# Shaping a minibinder against a Planctomycetia protein

Target sequence: MSRRSPRWPLGSACLLALCCLSGCGDANPKTYRVPGRLVYEDGKPVPGATVVLQTTHEGRRIPARGMTDKDGAFELTTFTDKDGVLEGEHDVTIVALPATDSATPTRPVVAAKYSSVESSGLKVTVRPDATEILIKVEAPGKK

Starting binder: MKEKLRIYYYIRYIMKNPAKFYRIQDKIRDILYDLGLDKLADKVDEIFYKIFQILYQYYIKYQ

The two are predicted to dock like this:
């Protein structure tokens, strides 16, 4: 319960949150600008996808998000644009919708299991000296 | 005509400044978790990601 840092046990909805309403911003933990790539198992890039790295810091989930370009490259945003990602172990999820083509998208761009933390199974460990985060995913199976 | 330019500006703004929108998403999710509505929090989070994906697909299409 006390793990909900910067949160008070009760009365958290009060004006007591005046200490910047989580908007204090300046107390954010250090992030590291580590570039990432998202590829299929055969090395082909996965463009146009959202990669989410989630870790727990002081009892709260802190996601880092990046969107892959045509080469599968992404940069992560945690607190401010492209500030990177916290160090440590992260659970990885992928959100990719094939909305650019003609038909209503009913099949995923990557295997469906990656859309949820519980089913994804992907983990990465971010170290301060990391030069790249490489994530490999399975192409979508049969529906 | 002018509607297409306006929509493009909104999408471009969101995709160029995503962190502030991510903060909104996270605040809503965290409030729902604090209320014990874990499944609703996960669903709302999922909907936000889908919306951002749709916007991103339009953004890269018109870049």

The target is a carboxypeptidase regulatory-like domain-containing protein from Planctomycetia. The site spans strands carrying Thr50, Arg61, Arg65, Met67 and Val95, with loops at Asp81 and Leu97. The 63-residue binder meets it mainly through its second and third helices.

All structures and outcomes here are computed predictions, and none is measured. Each candidate carries several replacements in the binder and is compared with the reference, the best design so far.

## Helices 2 and 3 across the strands

Could you say whether alanine 19 to serine, arginine 23 to isoleucine and tyrosine 33 to arginine favor binding? No, the predicted loss is large. Ser19 adds a hydrogen bond to target Asp81, but Ile23 makes no steady contact and the pose shifts. Arg33 trades tyrosine's packing and hydrogen bond with target Arg61 for a likely repulsion between positive charges.

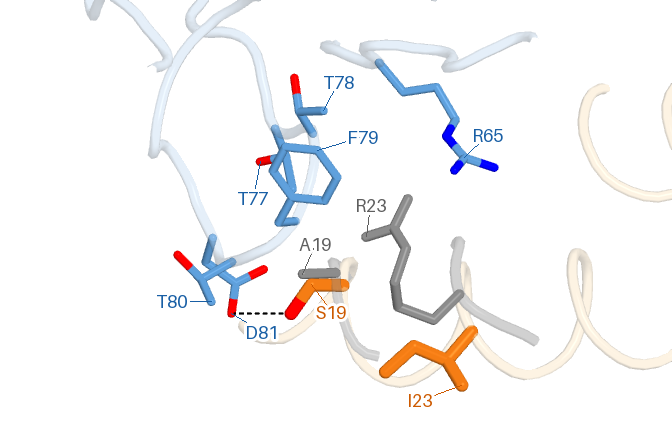
Alanine 19 to serine and arginine 23 to isoleucine near target Phe79 and Asp81, with old side chains gray, new ones orange and target residues blue. Throughout, dashed lines are the polar contacts of just the one model drawn; the text follows the consensus of the predictions, so the two can differ.

If you try glutamine 25 to histidine, glutamine 53 to methionine and tyrosine 56 to serine, what do you anticipate? A decline in predicted binding. Methionine's side chain cannot reproduce Gln53's hydrogen bonds to target Thr50 and the backbone of Gly48, Val95 and Leu97. The binder settles differently, with Met53 and Ser56 at target Arg65, and His25 moving from that arginine to Leu97.

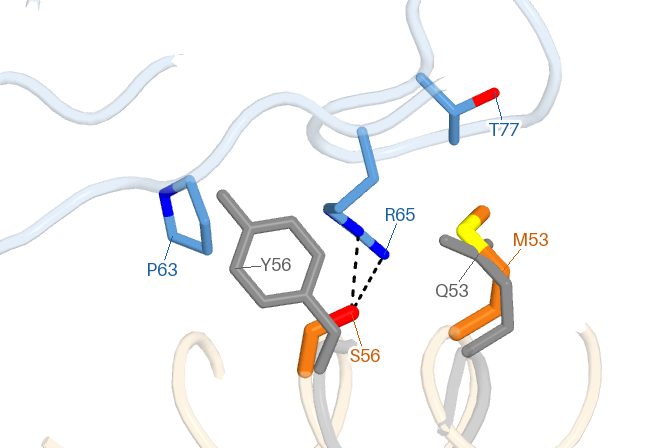
Glutamine 53 to methionine and tyrosine 56 to serine near target Arg65 and Thr77, with the old binder laid onto the new pose.

What word describes predicted binding after tyrosine 22 to tryptophan, tyrosine 33 to arginine and tyrosine 49 to tryptophan? Decline, and a steep one. No reliable placement emerges. In the reference, Tyr22 and Tyr49 both lie against target Arg65, where larger rings may not fit.

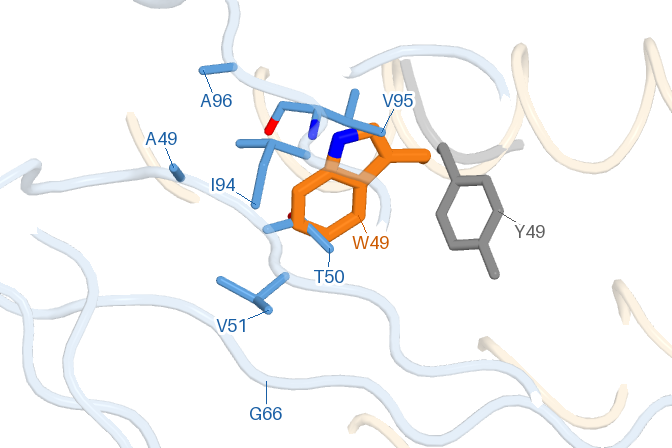
Tyrosine 49 to tryptophan near target Thr50 and Val95, overlaid on the reference pose.

Would one expect weaker binding from arginine 29 to lysine, glutamine 53 to asparagine and tyrosine 56 to proline? Yes, much weaker, with no dependable pose. Lys29 retains a positive charge that previously sat near target Arg65, and Asn53 retains an amide. Proline is the likeliest problem, since it disrupts helices and removes Tyr56's packing on target Gly48 and Met67.

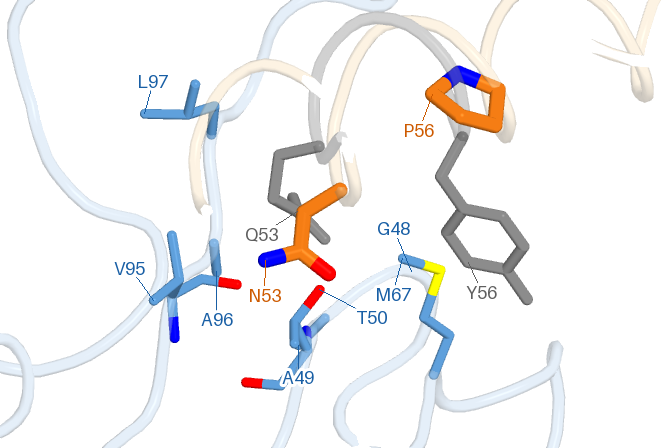
Glutamine 53 to asparagine and tyrosine 56 to proline near target Gly48 and Met67, overlaid on the reference pose.

Is predicted binding stronger or weaker with aspartate 34 to glutamate, aspartate 42 to histidine and tyrosine 56 to isoleucine? Far weaker, and the placement is uncertain. Glu34 stays acidic, but histidine removes the acid that paired with target Arg61. Isoleucine also lacks Tyr56's hydroxyl for bonding to the backbone of target Thr68.

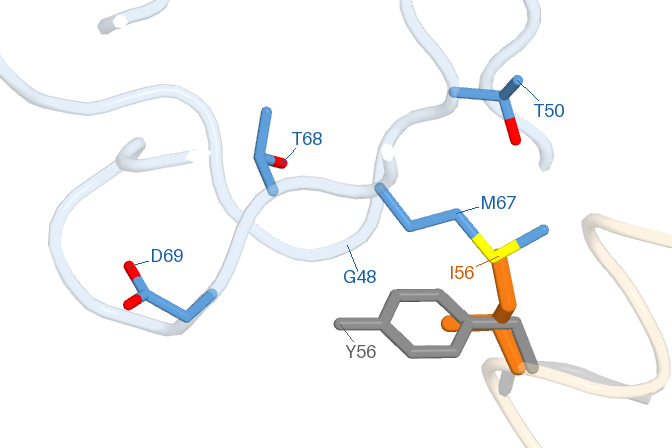
Tyrosine 56 to isoleucine near target Met67 and Thr68, overlaid on the reference pose.

## Target Leu97 and the Asp81 loop

Are phenylalanine 52 to histidine, glutamine 53 to asparagine and isoleucine 54 to arginine favorable? Yes, predicted binding improves, and this candidate becomes the reference. His52 rests on target Met67, which phenylalanine only grazed, and Arg54 keeps the packing on target Leu97. Asn53 makes glutamine's hydrogen bonds with a shorter side chain, which may be cheaper to immobilize. Binder Met15 and Gln25 lose contacts, and no single replacement can take the credit.

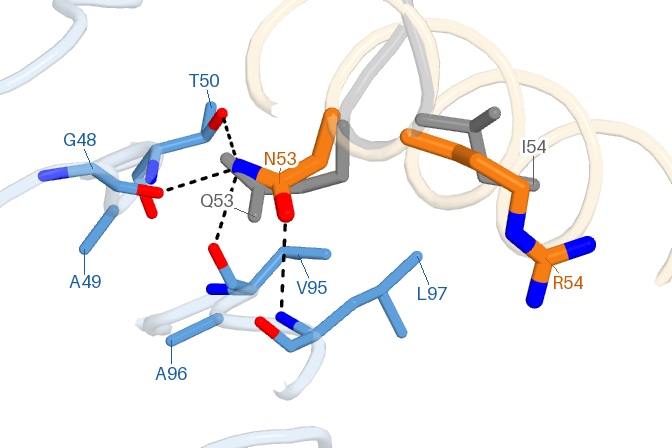
Glutamine 53 to asparagine and isoleucine 54 to arginine near target Thr50, Val95 and Leu97.

What would you anticipate from alanine 19 to asparagine, lysine 50 to tyrosine and arginine 54 to tryptophan? A large drop in modelled binding. The pose changes, and Asn19 loses alanine's backbone hydrogen bond to target Asp81. Neither new ring holds target Leu97, which the flexible lysine and arginine both packed against.

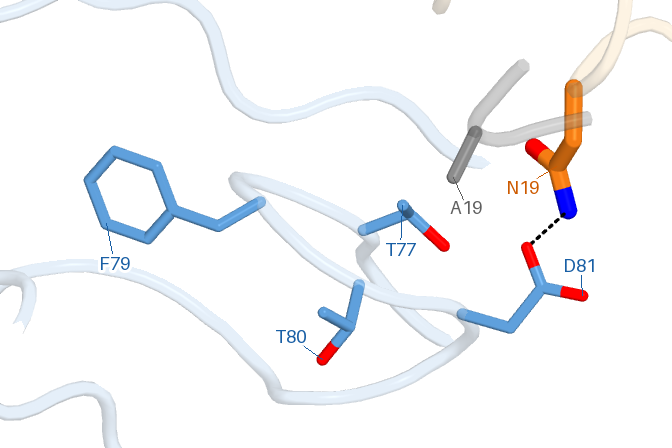
Alanine 19 to asparagine near target Thr80 and Asp81.

What word sums up alanine 19 to arginine, tyrosine 22 to aspartate and tyrosine 49 to tryptophan? Decline, a large one in predicted binding. The new charges look complementary to target Asp81 and Arg65, yet no convincing pose forms. Losing Tyr22's packing on target Arg65 and Thr77, or adding bulk at binder positions 19 and 49, may outweigh any attraction.

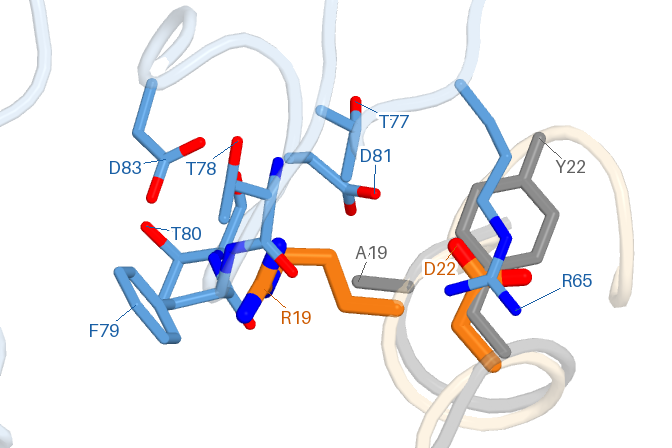
Alanine 19 to arginine and tyrosine 22 to aspartate near target Arg65 and Asp81, overlaid on the reference pose.

## Around target Arg61 and Arg65

Should glutamate 46 to leucine, isoleucine 47 to lysine and tyrosine 49 to asparagine weaken binding? No, better binding is predicted, and all three enter the reference. Leu46 brushes target Val95 and Ser115, while position 47 still makes no steady contact. Asn49 gives up tyrosine's packing but keeps a hydrogen bond to target Arg65.

The smaller side chain may let its neighbors settle in. Binder Asp45 now forms a salt bridge with target Arg65, and binder Arg29 hydrogen-bonds to target Gln54 and packs on Pro63.

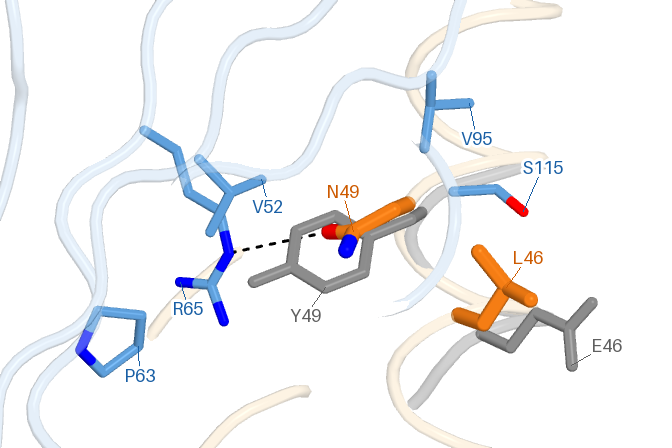
Tyrosine 49 to asparagine and glutamate 46 to leucine near target Arg65, Val95 and Ser115.

Do aspartate 26 to leucine, arginine 29 to histidine and tyrosine 33 to leucine make a stronger or weaker binder? Weaker, in the prediction. Leu26 packs on target Pro63 but forfeits the salt bridge to Arg65. His29 lies against target Arg61 without arginine's hydrogen bonds, and Leu33 loses contact. Nonpolar packing seems a poor exchange on this charged patch.

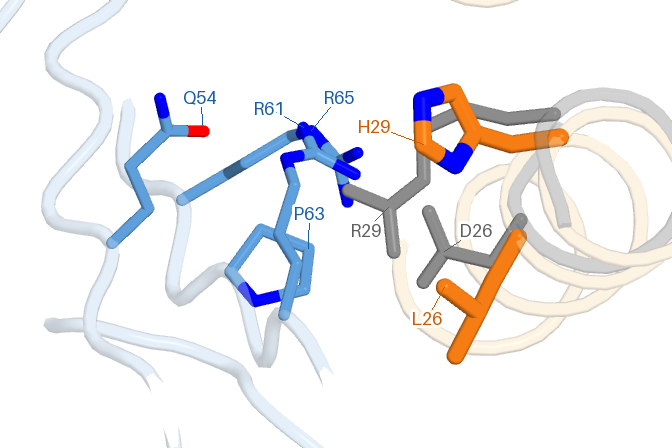
Arginine 29 to histidine and aspartate 26 to leucine near target Arg61, Pro63 and Arg65.

Do alanine 19 to lysine, tyrosine 33 to tryptophan and leucine 46 to phenylalanine help? No, the computed effect is unfavorable. Lys19 reaches the backbone of target Thr78, and Phe46 packs on target Val95 and Ser115. However, Trp33 leaves target Arg61 for Gly59 and Arg60, and binder Lys50 releases target Leu97. The new contacts apparently do not repay those lost.

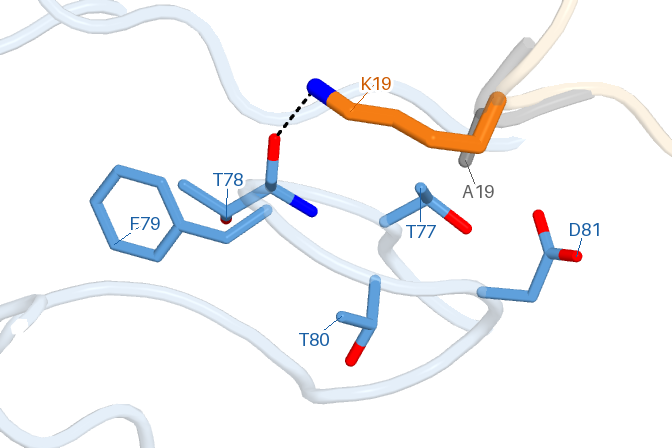
Alanine 19 to lysine near target Thr78, Phe79 and Asp81.

If you try methionine 15 to leucine, asparagine 49 to tryptophan and asparagine 53 to tyrosine, what follows? Predicted binding falls sharply, with no trustworthy pose. Met15, in helix 1, had rested on target Met67. More seriously, perhaps, large rings replace the small amides that bonded to target Arg65 and the backbone around Val95.

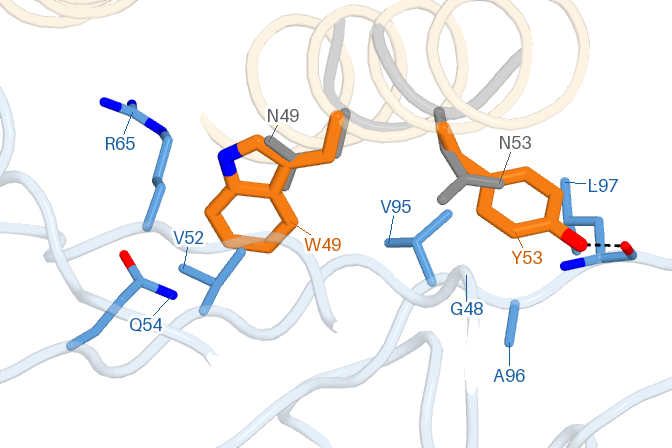
Asparagine 53 to tyrosine and asparagine 49 to tryptophan near target Arg65, Val95 and Leu97.

What change in predicted binding follows arginine 23 to tyrosine, tyrosine 33 to phenylalanine and asparagine 49 to serine? None, essentially, so the reference stays. Phe33 keeps a ring on target Arg61. Tyr23 loses the hydrogen bonds to the target's Thr78 and Phe79 backbone, and Ser49 loses the one to Arg65. Those bonds may be dispensable, or offset by binder Asp42's renewed salt bridge to target Arg61.

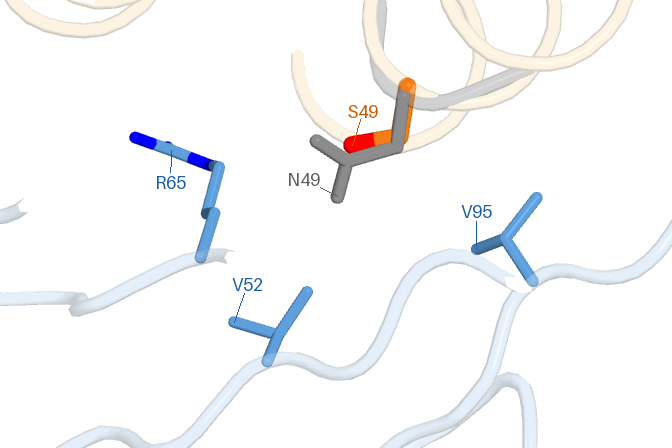
Asparagine 49 to serine near target Val52, Arg65 and Val95.

## Helix 3 and the Leu97 loop

Would one expect weaker binding from aspartate 45 to asparagine, lysine 50 to aspartate and arginine 54 to histidine? Yes, weaker binding is predicted. Neutral Asn45 cannot keep the salt bridge to target Arg65, and binder Arg29 loses its contacts with target Gln54 and Pro63. Asp50 and His54 only skim target Leu97, probably because they are too short.

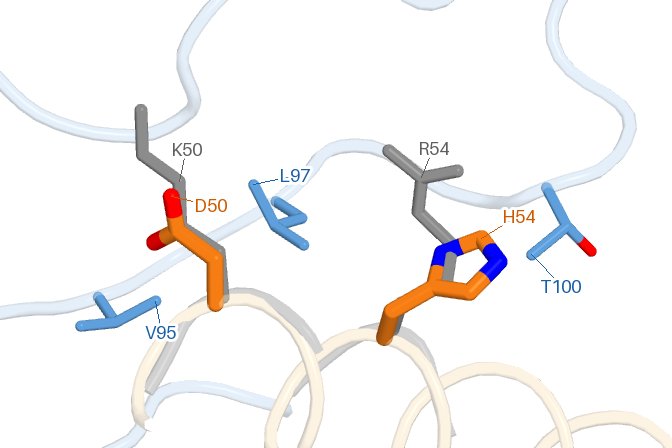
Arginine 54 to histidine and lysine 50 to aspartate near target Leu97 and Thr100.

Is binding stronger or weaker after lysine 16 to isoleucine, arginine 54 to tyrosine and isoleucine 60 to leucine? Weaker, as modelled. Binder positions 16 and 60 remain marginal. Tyr54 keeps target Thr100, but it and Lys50 both lose target Leu97, while Tyr33 leaves target Arg61. Gains elsewhere apparently fail to compensate.

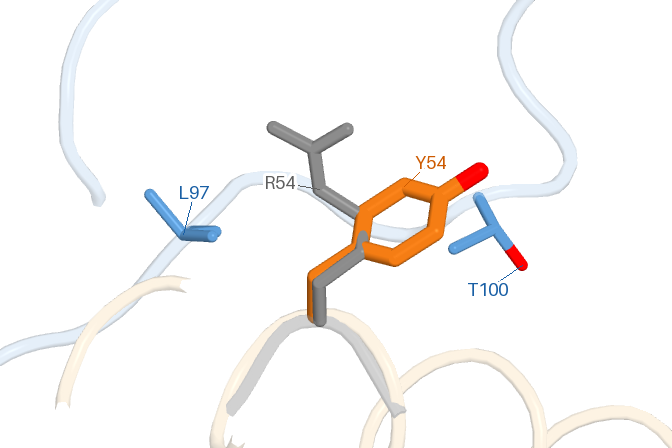
Arginine 54 to tyrosine near target Leu97 and Thr100.

Could you say whether aspartate 26 to glutamate, asparagine 49 to tyrosine and arginine 54 to serine are favorable? No, predicted binding is far worse, and no pose is well supported. Tyr49 was accommodated earlier, but here it may crowd target Arg65 alongside the longer Glu26. Serine is also probably too small to cover target Leu97.

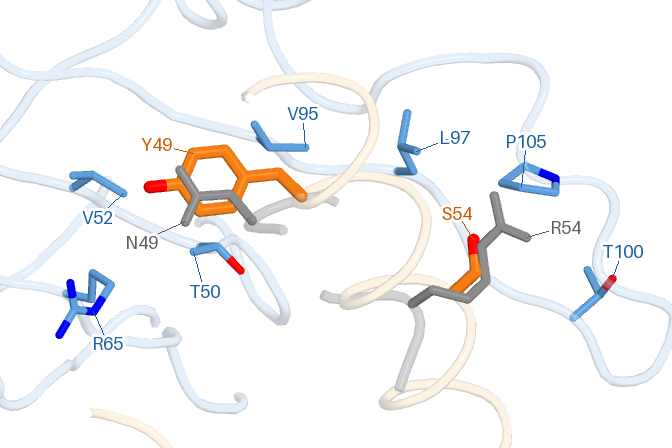
Asparagine 49 to tyrosine and arginine 54 to serine near target Arg65 and Leu97, overlaid on the reference pose.

What would you anticipate from tyrosine 33 to phenylalanine, asparagine 53 to leucine and lysine 61 to histidine? A decline in computed binding. Phe33 still lies on target Arg61, and His61 gives up only glancing contacts. Leu53 packs widely, from target Met67 to Leu97, but loses asparagine's hydrogen bonds. Leaving the target's backbone groups without that partner is the likeliest cost.

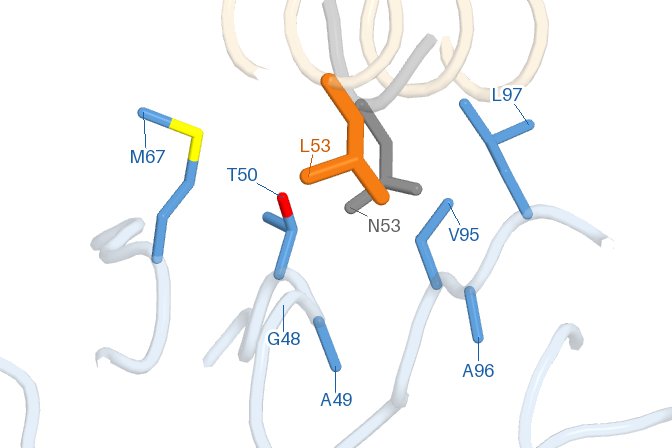
Asparagine 53 to leucine near target Thr50, Met67 and Val95.

Which word fits tyrosine 22 to phenylalanine, histidine 52 to tyrosine and asparagine 53 to glutamine? Decline, with a large predicted loss. Phe22 and Tyr52 preserve their packing. Gln53 still bonds to the target backbone but not to Thr50, while binder Tyr56 and Gln57 lose their bonds to target Thr68 and Gly48. Gln57 finds new partners, and these contacts do not fully explain so large a drop.

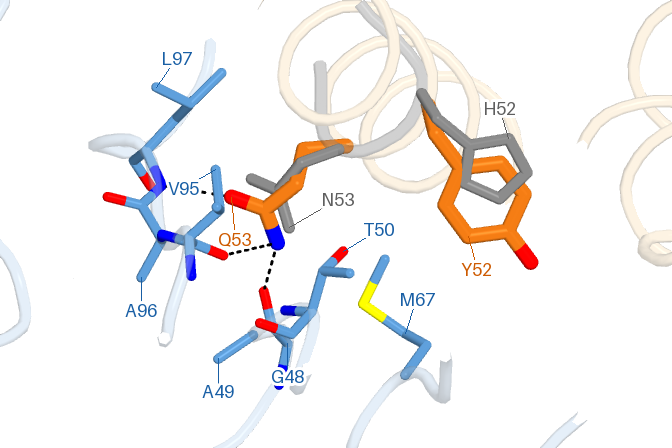
Asparagine 53 to glutamine and histidine 52 to tyrosine near target Thr50, Met67 and Val95.

Should proline 18 to arginine, arginine 54 to methionine and glutamine 57 to leucine bind less well? Yes, the prediction is weaker. Arg18 makes a backbone hydrogen bond to target Asp81 but no salt bridge. Leu57 swaps a hydrogen bond to target Gly48 for packing, and Met54 only grazes target Leu97. Binder Lys50 and His52 also lose their packing, suggesting a looser helix 3.

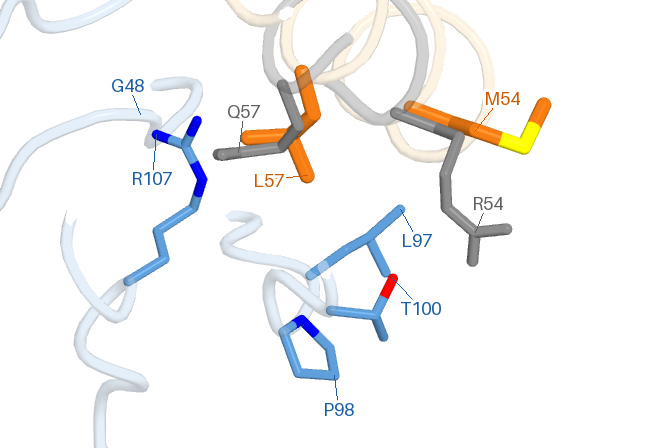
Glutamine 57 to leucine and arginine 54 to methionine near target Gly48, Leu97 and Thr100.

## The whole interface

The best design carries Leu46, Lys47, Asn49, His52, Asn53 and Arg54. Its predicted binding is far better than the starting binder's, and its interface is modelled with confidence.

Final binder: MKEKLRIYYYIRYIMKNPAKFYRIQDKIRDILYDLGLDKLADKVDLKFNKIHNRLYQYYIKYQ

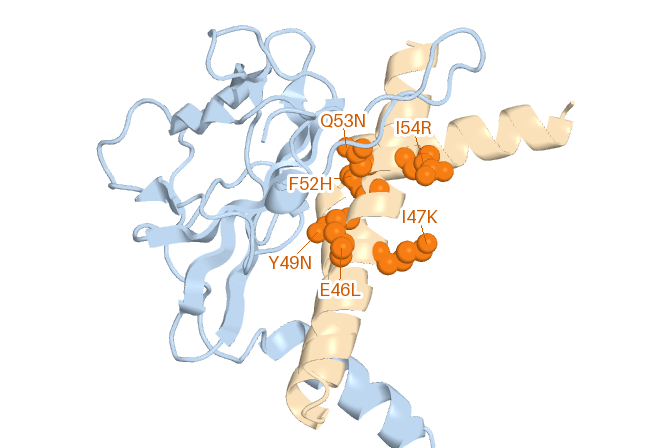
The final complex, with the target pale blue, the binder pale orange and side chains that differ from the start as orange spheres.

Because replacements always come in groups, advice about single positions is an inference. On helix 3, the predictions favor a short amide at position 53, bonding to target Thr50 and the backbone of Gly48, Val95 and Leu97. Around it, binder His52 and Tyr56 cover target Met67, and Gln57 bonds to target Gly48. Long, flexible Lys50 and Arg54 pack on target Leu97.

At target Arg65, the predictions favor acids at binder positions 26 and 45, a small polar residue at 49 and a ring at 22. Along helix 2, they favor compact Ala19 beside target Asp81, Arg29 reaching target Gln54, and tyrosine or phenylalanine at 33 against target Arg61. Binder Asp30 pairs with target Arg60, though no candidate tests it.

The predictions disfavor tryptophan at binder position 49, arginine at 33, rings at 54 and the loss of Tyr56. They also weigh against trading the hydrogen bonds at position 53 or the salt bridges to target Arg65 for hydrophobic bulk.